Binding predictions for antibody Fv variants against a HicB-like antitoxin

The target was the HicB-like antitoxin of toxin-antitoxin system domain-containing protein.

Target sequence: MEETYRFSAVVQKEGKWYVSWCPELDIASQGETIEEAIENLKEALELYLEDEDAQIPAAGQVFTTTVEVSSHAKTSHPVSS

Starting Fv, with heavy and light chains each numbered sequentially: VH: QVQLQQSDAELVKPGASVKISCKASGYTFTDYSMHWAKQKPEQGLEWIGYIDPEDGDTKYNEKFKGKATLTADKSSSTAYMQLNSLTSEDSAVYFCKRKKLKHWGQGTTLTVSS VL: DIQMTQSPASLSVSVGETVTITCRASENIGNNVAWYQQKQGKSPQLLVYAANILKDGVPSRFSGSGSGTQYSLKINSLQSEDFGSYYCQHNVGNPLTFGGGTRLEIK

Predicted complex (target, then binder):
Amino acid sequence: MEETYRFSAVVQKEGKWYVSWCPELDIASQGETIEEAIENLKEALELYLEDEDAQIPAAGQVFTTTVEVSSHAKTSHPVSS
Amino acid sequence: QVQLQQSDAELVKPGASVKISCKASGYTFTDYSMHWAKQKPEQGLEWIGYIDPEDGDTKYNEKFKGKATLTADKSSSTAYMQLNSLTSEDSAVYFCKRKKLKHWGQGTTLTVSS
Amino acid sequence: DIQMTQSPASLSVSVGETVTITCRASENIGNNVAWYQQKQGKSPQLLVYAANILKDGVPSRFSGSGSGTQYSLKINSLQSEDFGSYYCQHNVGNPLTFGGGTRLEIK
Repeated sequence: MEETYRFSAVVQKEGKWYVSWCPELDIASQGETIEEAIENLKEALELYLEDEDAQIPAAGQVFTTTVEVSSHAKTSHPVSS
Repeated sequence: QVQLQQSDAELVKPGASVKISCKASGYTFTDYSMHWAKQKPEQGLEWIGYIDPEDGDTKYNEKFKGKATLTADKSSSTAYMQLNSLTSEDSAVYFCKRKKLKHWGQGTTLTVSS
Repeated sequence: DIQMTQSPASLSVSVGETVTITCRASENIGNNVAWYQQKQGKSPQLLVYAANILKDGVPSRFSGSGSGTQYSLKINSLQSEDFGSYYCQHNVGNPLTFGGGTRLEIK
């Protein structure tokens, strides 16, 4: 019987690569596109889940947001628009 | 319980074609790409390509374009690799595998001999 | 294409010794390295994925490490069942490429 598990995936661009990260398990992968990075991450997660003793995080425990912080601007730094 | 069962060893003459099968069980065949690899003694492993069984999309290593043709039959959960215009350089063990890393078939030995 | 340069090509060692096999990738592949053991006449068996995650059922004397372009498989206190061939592989782009292999033989 197959079970479906949901994990968070965070993708960041690093040079020519997209790095994908699953916060719940601290597993990462990468690819040349976002889609490839996610597919490679999925394969690593599937291998992890083949372990009968694998810890499965509770659903809905990862939240993402943005925070705004203030800092002193440096006069010698270029400003991007 | 993921299993990939490959067809039996083949002994063929140069210039012929062969079709190697890989029957999948223990998972939803159309959810995972099927990859193929070649292994010659002392030369290690080479990736041939993959097929997405859902839509038949394929990707090939440039070294194998024109040599290998990948197909899949959803109704029988079976992937196929046809090798054309066989020469002695095609003598090898060929593996199917699910996706990039794990769940390898047992291998199919191809011997091309006059 | 990403090339995997594996060394050594062969090792002759005794049971109980510690062995390190290395792979160098031609460009940064992060943690996207797998290691396989292959016994004669058998298909490759996954030992390590994501550079350092041991596949379930693999003895703890095996460990993977590395990032960027340099990767290692280490076997501590080698056992008689560990003799065979070992391969690294990257899993990020196409074509997938393998290291040339390391034959681990009993001394």

All structures and effects reported here were computed, and none was measured.

1. Given heavy Y27->F, heavy L101->P and light I29->K, the model expected diminished binding. Heavy L101, in CDR-H3, had lain against target E43 and L47 and hydrogen-bonded to E43 through its backbone, which proline cannot do as a donor. Light I29 had made a backbone bond to target Q30, while heavy Y27 had no steady contact. The variant could not be placed reliably, and no single edit could be blamed.

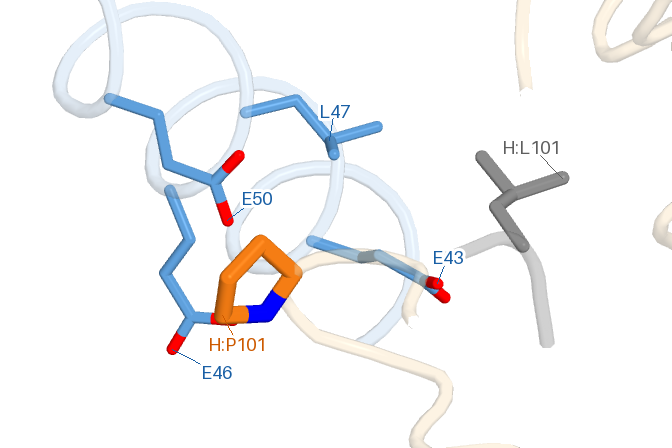
Heavy L101->P overlaid on the parent pose near target E43, E46, L47 and E50, with the old side chain gray, the new one orange and target residues blue. The close-ups each come from a single predicted structure, whose polar contacts are dashed; the description keeps to bonds found in a majority of the models.

2. In predicted binding, the variant with heavy K102->Y, light Y49->F and light N91->Q was impaired. Heavy K102 had formed a salt bridge with target E50, and light N91 a backbone bond with target N40. Light Y49, a framework residue, had rested on target A44 and L47 and hydrogen-bonded to the Y48 backbone, presumably through the hydroxyl that phenylalanine lacks. The new pose was uncertain.

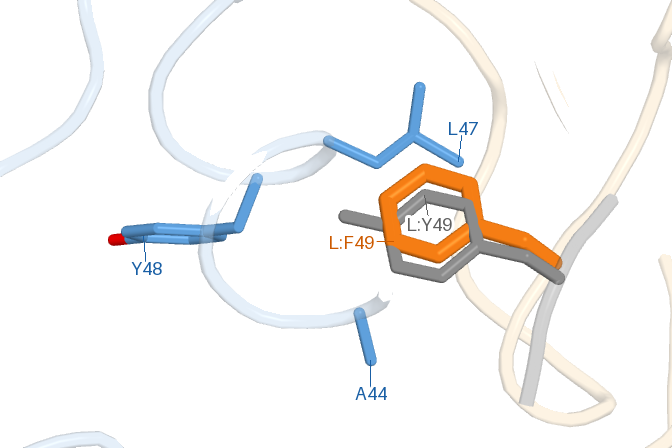
Light Y49->F beside target A44, L47 and Y48.

3. Computed binding strength with heavy T28->S, light I29->E and light N32->E seemed lower than for the parent sequence. Heavy T28 had only grazed target E2, whereas light I29 and N32, in CDR-L1, had together hydrogen-bonded to target S29 and Q30. No dependable pose emerged, perhaps because the added glutamates suited an acidic target poorly.

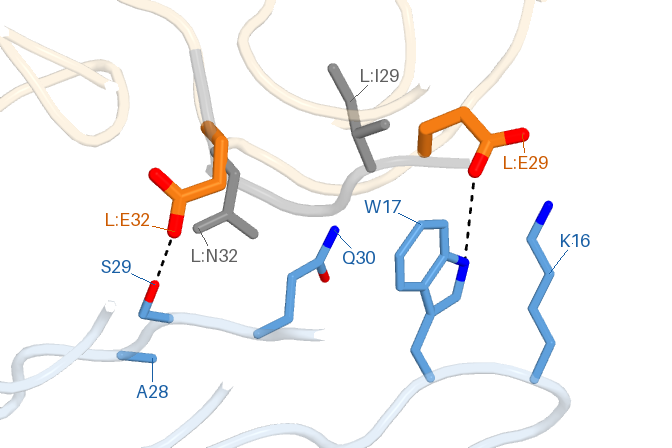
Light N32->E and I29->E near target K16, W17, A28, S29 and Q30.

4. With heavy Y32->R, light I53->W and light G93->A in place, the target was predicted to be engaged far better than by the parent sequence. Heavy R32 replaced a hydrogen bond to target E46 with salt bridges to E2 and E46. Light W53, in CDR-L2, spread across hydrophobic target L25, I27 and Y48, where isoleucine had reached only I27. Light A93 met target W17 and E32, where glycine had made no lasting contact. Each edit plausibly helped, although CDR-L1 lost some contacts, and all three were carried forward.

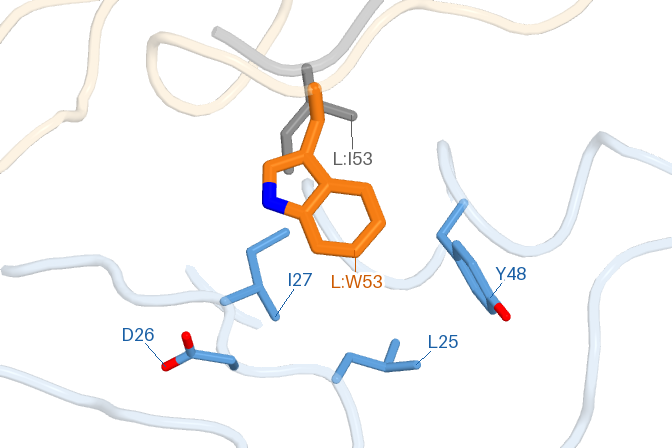
Light I53->W beside target L25, D26, I27 and Y48.

5. Introduced into the new parent sequence, light V92->H produced a large predicted loss in binding. This CDR-L3 valine had nestled against target W17 and Q30. With histidine the complex could not be modelled with confidence, suggesting that the site preferred a compact, nonpolar side chain.

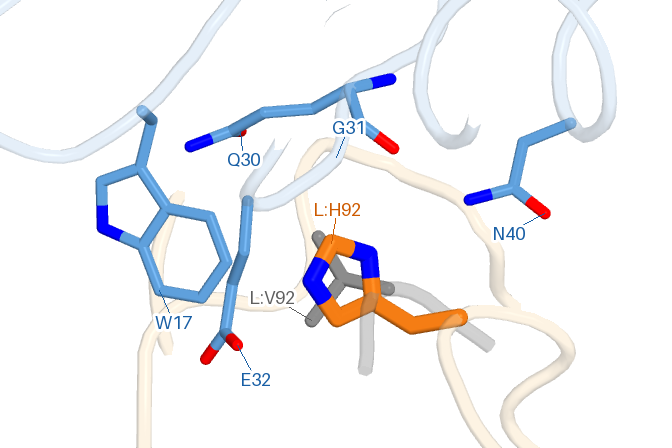
Light V92->H among target W17, Q30, G31, E32 and N40.

6. Given light N28->D, Y49->K and N91->S, the model expected greatly diminished binding. Light N28 had made backbone bonds to target W17 and Q30, and light N91 to target N40. Lysine at light 49 removed an aromatic ring from target A44, L47 and Y48, a plausible cost, but the variant had no reliable pose to confirm it.

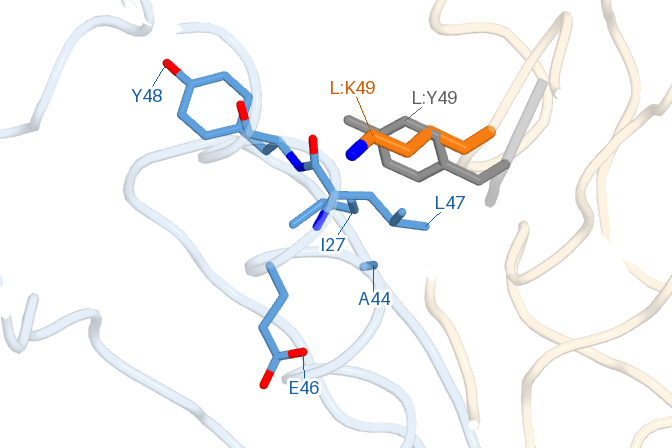
Light Y49->K overlaid on the parent pose near target I27, A44, E46, L47 and Y48.

7. In modelled binding, the variant with heavy K100->N, light Y49->W and light D56->N was severely impaired. Heavy N100 touched target E43 but lacked the lysine's hydrogen bonds to N40 and E43. Light W49 reached target I27 but gave up the bond to the Y48 backbone, and heavy R32 lost its salt bridge to target E2. These losses apparently outweighed the gains, which included a bond from light N56 to the target E50 backbone.

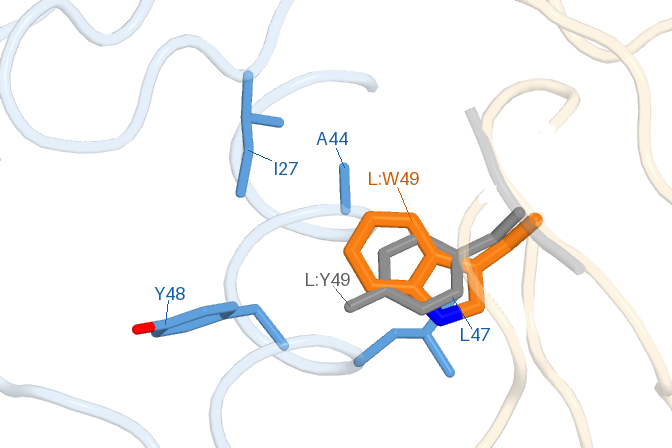
Light Y49->W beside target I27, A44, L47 and Y48.

8. Predicted binding strength for the heavy R98->Y variant seemed far lower than for the parent sequence, and its pose was unresolved. The CDR-H3 arginine had only brushed target E46 and E50, so direct contacts did not explain the loss. Its charge may have complemented these glutamates from a distance, or it may have supported the loop's shape.

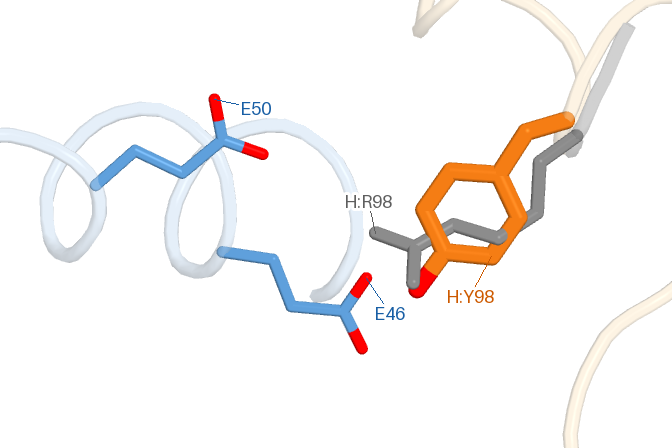
Heavy R98->Y near target E46 and E50.

9. With heavy K99->N and light W53->I in place, the target was expected to be engaged far worse than by the parent sequence. Heavy K99 had lain along target E43 and paired with E46, while light W53 had covered target L25, I27 and Y48. The edits removed a positive charge and hydrophobic bulk together, and no trustworthy pose remained to distinguish their effects.

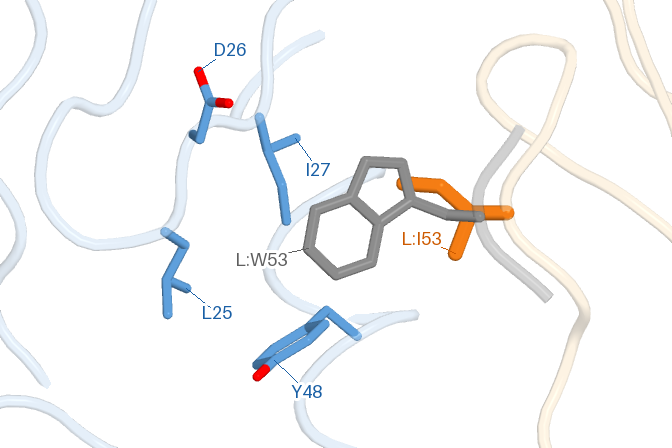
Light W53->I beside target L25, D26, I27 and Y48.

10. Introduced alone into the parent sequence, heavy K99->N produced a large computed loss in binding, again without a settled pose. Short, neutral asparagine could not reproduce the salt bridge to target E46, which probably explained the result. This edit sufficed to account for the preceding loss, leaving the separate value of light W53 unknown.

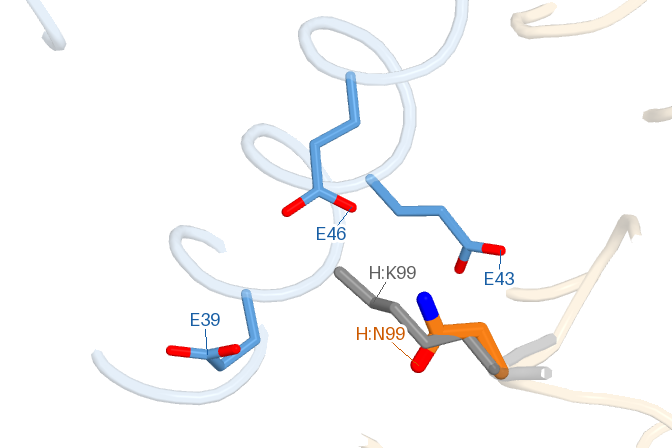
Heavy K99->N near target E39, E43 and E46.

11. Given heavy K102->A, the model expected improved binding. The lysine had leaned on target L47 and formed a salt bridge with E50, whereas alanine only skimmed E43 and L47. The contacts did not explain the gain, although trimming a long side chain may have eased crowding around E50, which light K55 and heavy H103 also engaged. The edit was carried forward.

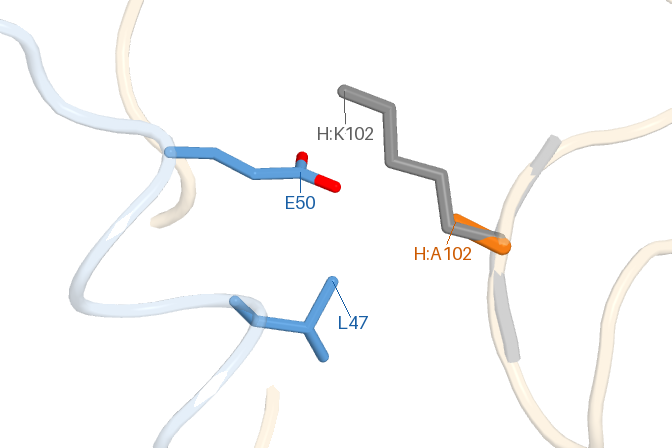
Heavy K102->A near target L47 and E50.

12. In predicted binding, the heavy L101->H variant was strongly impaired and had no well-defined pose. Leucine had fitted against target E43 and L47 on the helix. A flat, polar ring was probably a poor substitute for its branched hydrocarbon side chain.

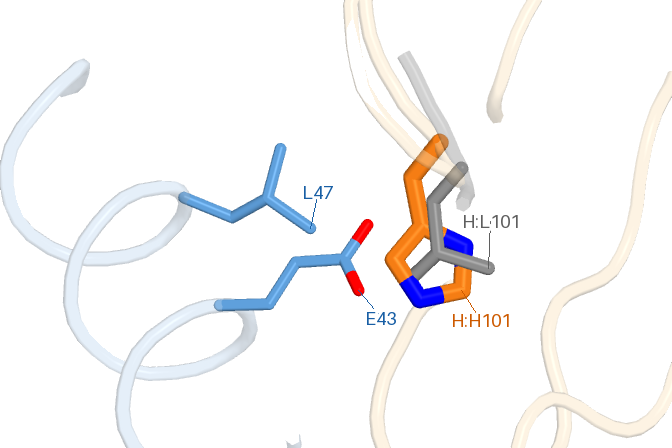
Heavy L101->H beside target E43 and L47.

13. Modelled binding strength with heavy D31->Y, light D56->V and light N91->I seemed lower than for the parent sequence. Heavy Y31 removed a like charge near target E2, and light V56 removed another near target D51 while touching E50 and D51. Light I91 kept the backbone bond to target N40. These seemingly benign changes left the loss unexplained.

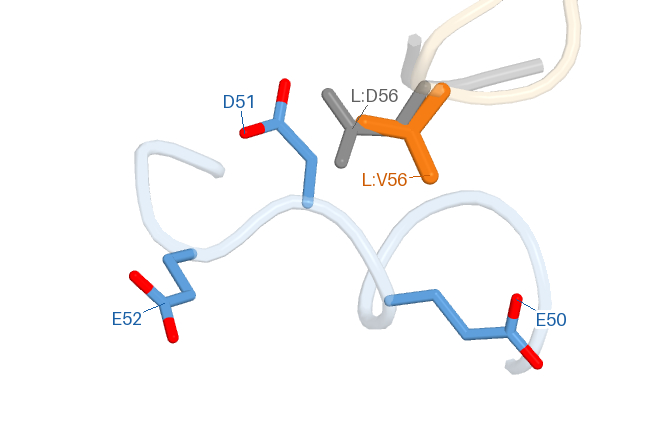
Light D56->V near target E50, D51 and E52.

14. With light N32->G and D56->S in place, the target was predicted to be engaged better than by the parent sequence. Light S56 still touched target D51, but without the aspartate's like charge. Light G32 surrendered the contacts with target S29 and Q30, while neighbouring light N31 settled against target A28. Relief of repulsion may have contributed, but neither edit was tested alone. Both were carried forward.

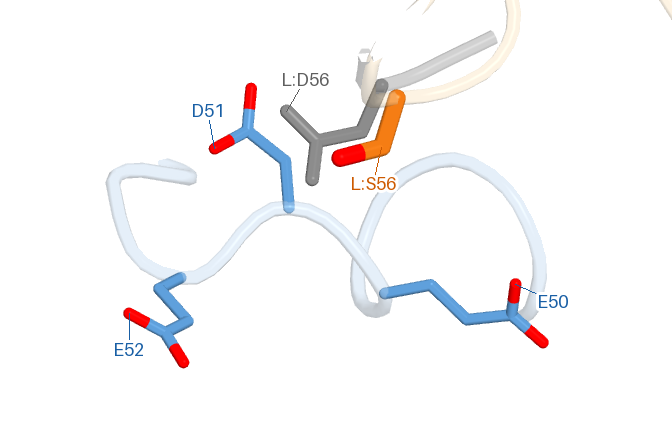
Light D56->S near target E50, D51 and E52.

15. Introduced into the parent sequence, heavy D31->E, light V92->E and light A93->G produced a large predicted loss in binding. Heavy E31 remained a like charge near target E2. Light E92 hydrogen-bonded to target S29 and the Q30 backbone but left W17, which light G93 scarcely reached, and light N91 lost its bond to target N40. The new polar contacts apparently did not compensate for uncovering W17.

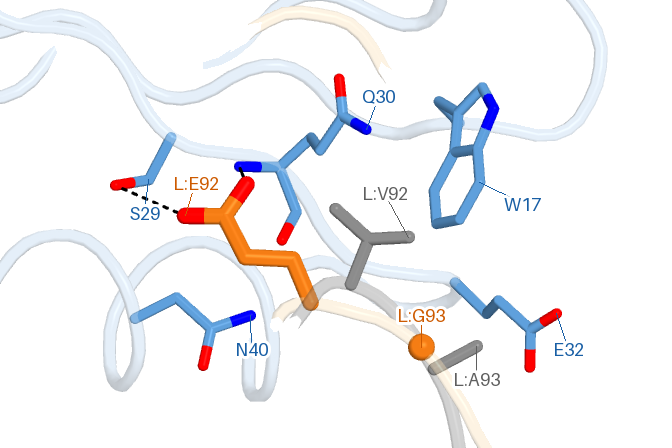
Light V92->E and A93->G near target W17, S29, Q30, E32 and N40.

16. Given heavy L101->F, the model expected greatly diminished binding. Phenylalanine kept the leucine's contacts with target E43 and L47, and heavy K100 even gained a salt bridge to target E36, so contacts did not account for the loss. Together with the histidine result, this suggested that leucine's shape mattered as well as its hydrophobicity.

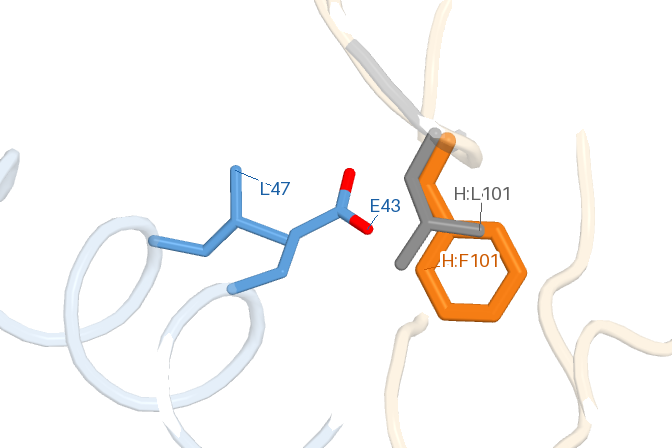
Heavy L101->F beside target E43 and L47.

17. In computed binding, the variant with heavy R98->M, light S56->R and light A93->Y was severely impaired. Heavy R98 had by then formed a salt bridge with target E50, which methionine could not retain. Light S56 had touched target D51, and light A93 had fitted against target W17 and E32. Lost charge or added bulk may have been responsible, but the pose was too uncertain to tell.

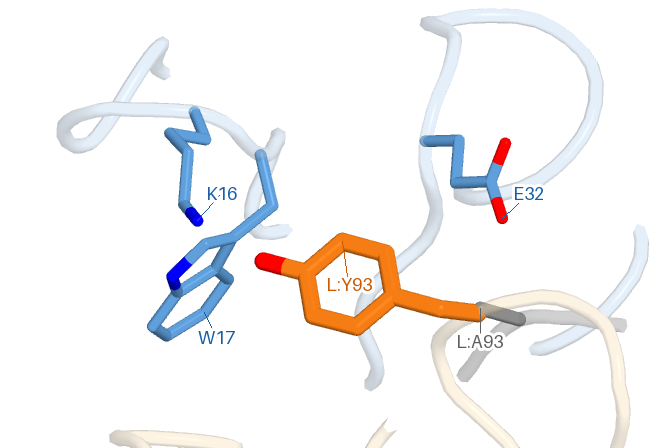
Light A93->Y near target K16, W17 and E32.

The best design was variant 14, which carried heavy Y32->R and K102->A with light N32->G, I53->W, D56->S and G93->A. Its interface was modelled confidently, and its predicted binding far exceeded that of the starting design.

Final sequence: VH: QVQLQQSDAELVKPGASVKISCKASGYTFTDRSMHWAKQKPEQGLEWIGYIDPEDGDTKYNEKFKGKATLTADKSSSTAYMQLNSLTSEDSAVYFCKRKKLAHWGQGTTLTVSS VL: DIQMTQSPASLSVSVGETVTITCRASENIGNGVAWYQQKQGKSPQLLVYAANWLKSGVPSRFSGSGSGTQYSLKINSLQSEDFGSYYCQHNVANPLTFGGGTRLEIK

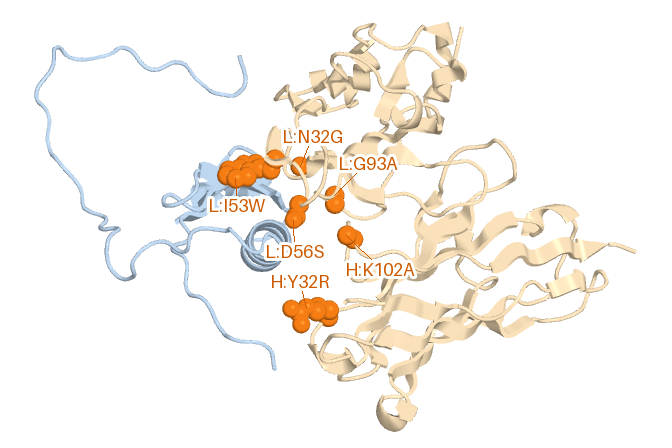
The final complex, with the target pale blue, the binder pale orange and side chains differing from the start as orange spheres.

Overall, the predictions favored positive charge facing target E2, E46 and E50, supplied by heavy R32, R98 and K99 and light K55, with single edits supporting R98 and K99. Heavy 102 was the exception, where alanine outperformed lysine. Nonpolar contacts were best served by leucine at heavy 101 against target L47, and by compact light V92 and A93 against target W17. The best design also placed aromatic light Y49 and W53 over the patch from target L25 and I27 to Y48, and a small neutral serine at light 56 beside target D51, although these positions were only edited in combination. The predictions disfavored rings at heavy 101, histidine at light 92, neutral replacements at heavy 98 or 99 and, less certainly, added acidic residues in CDR-L1 or CDR-L3.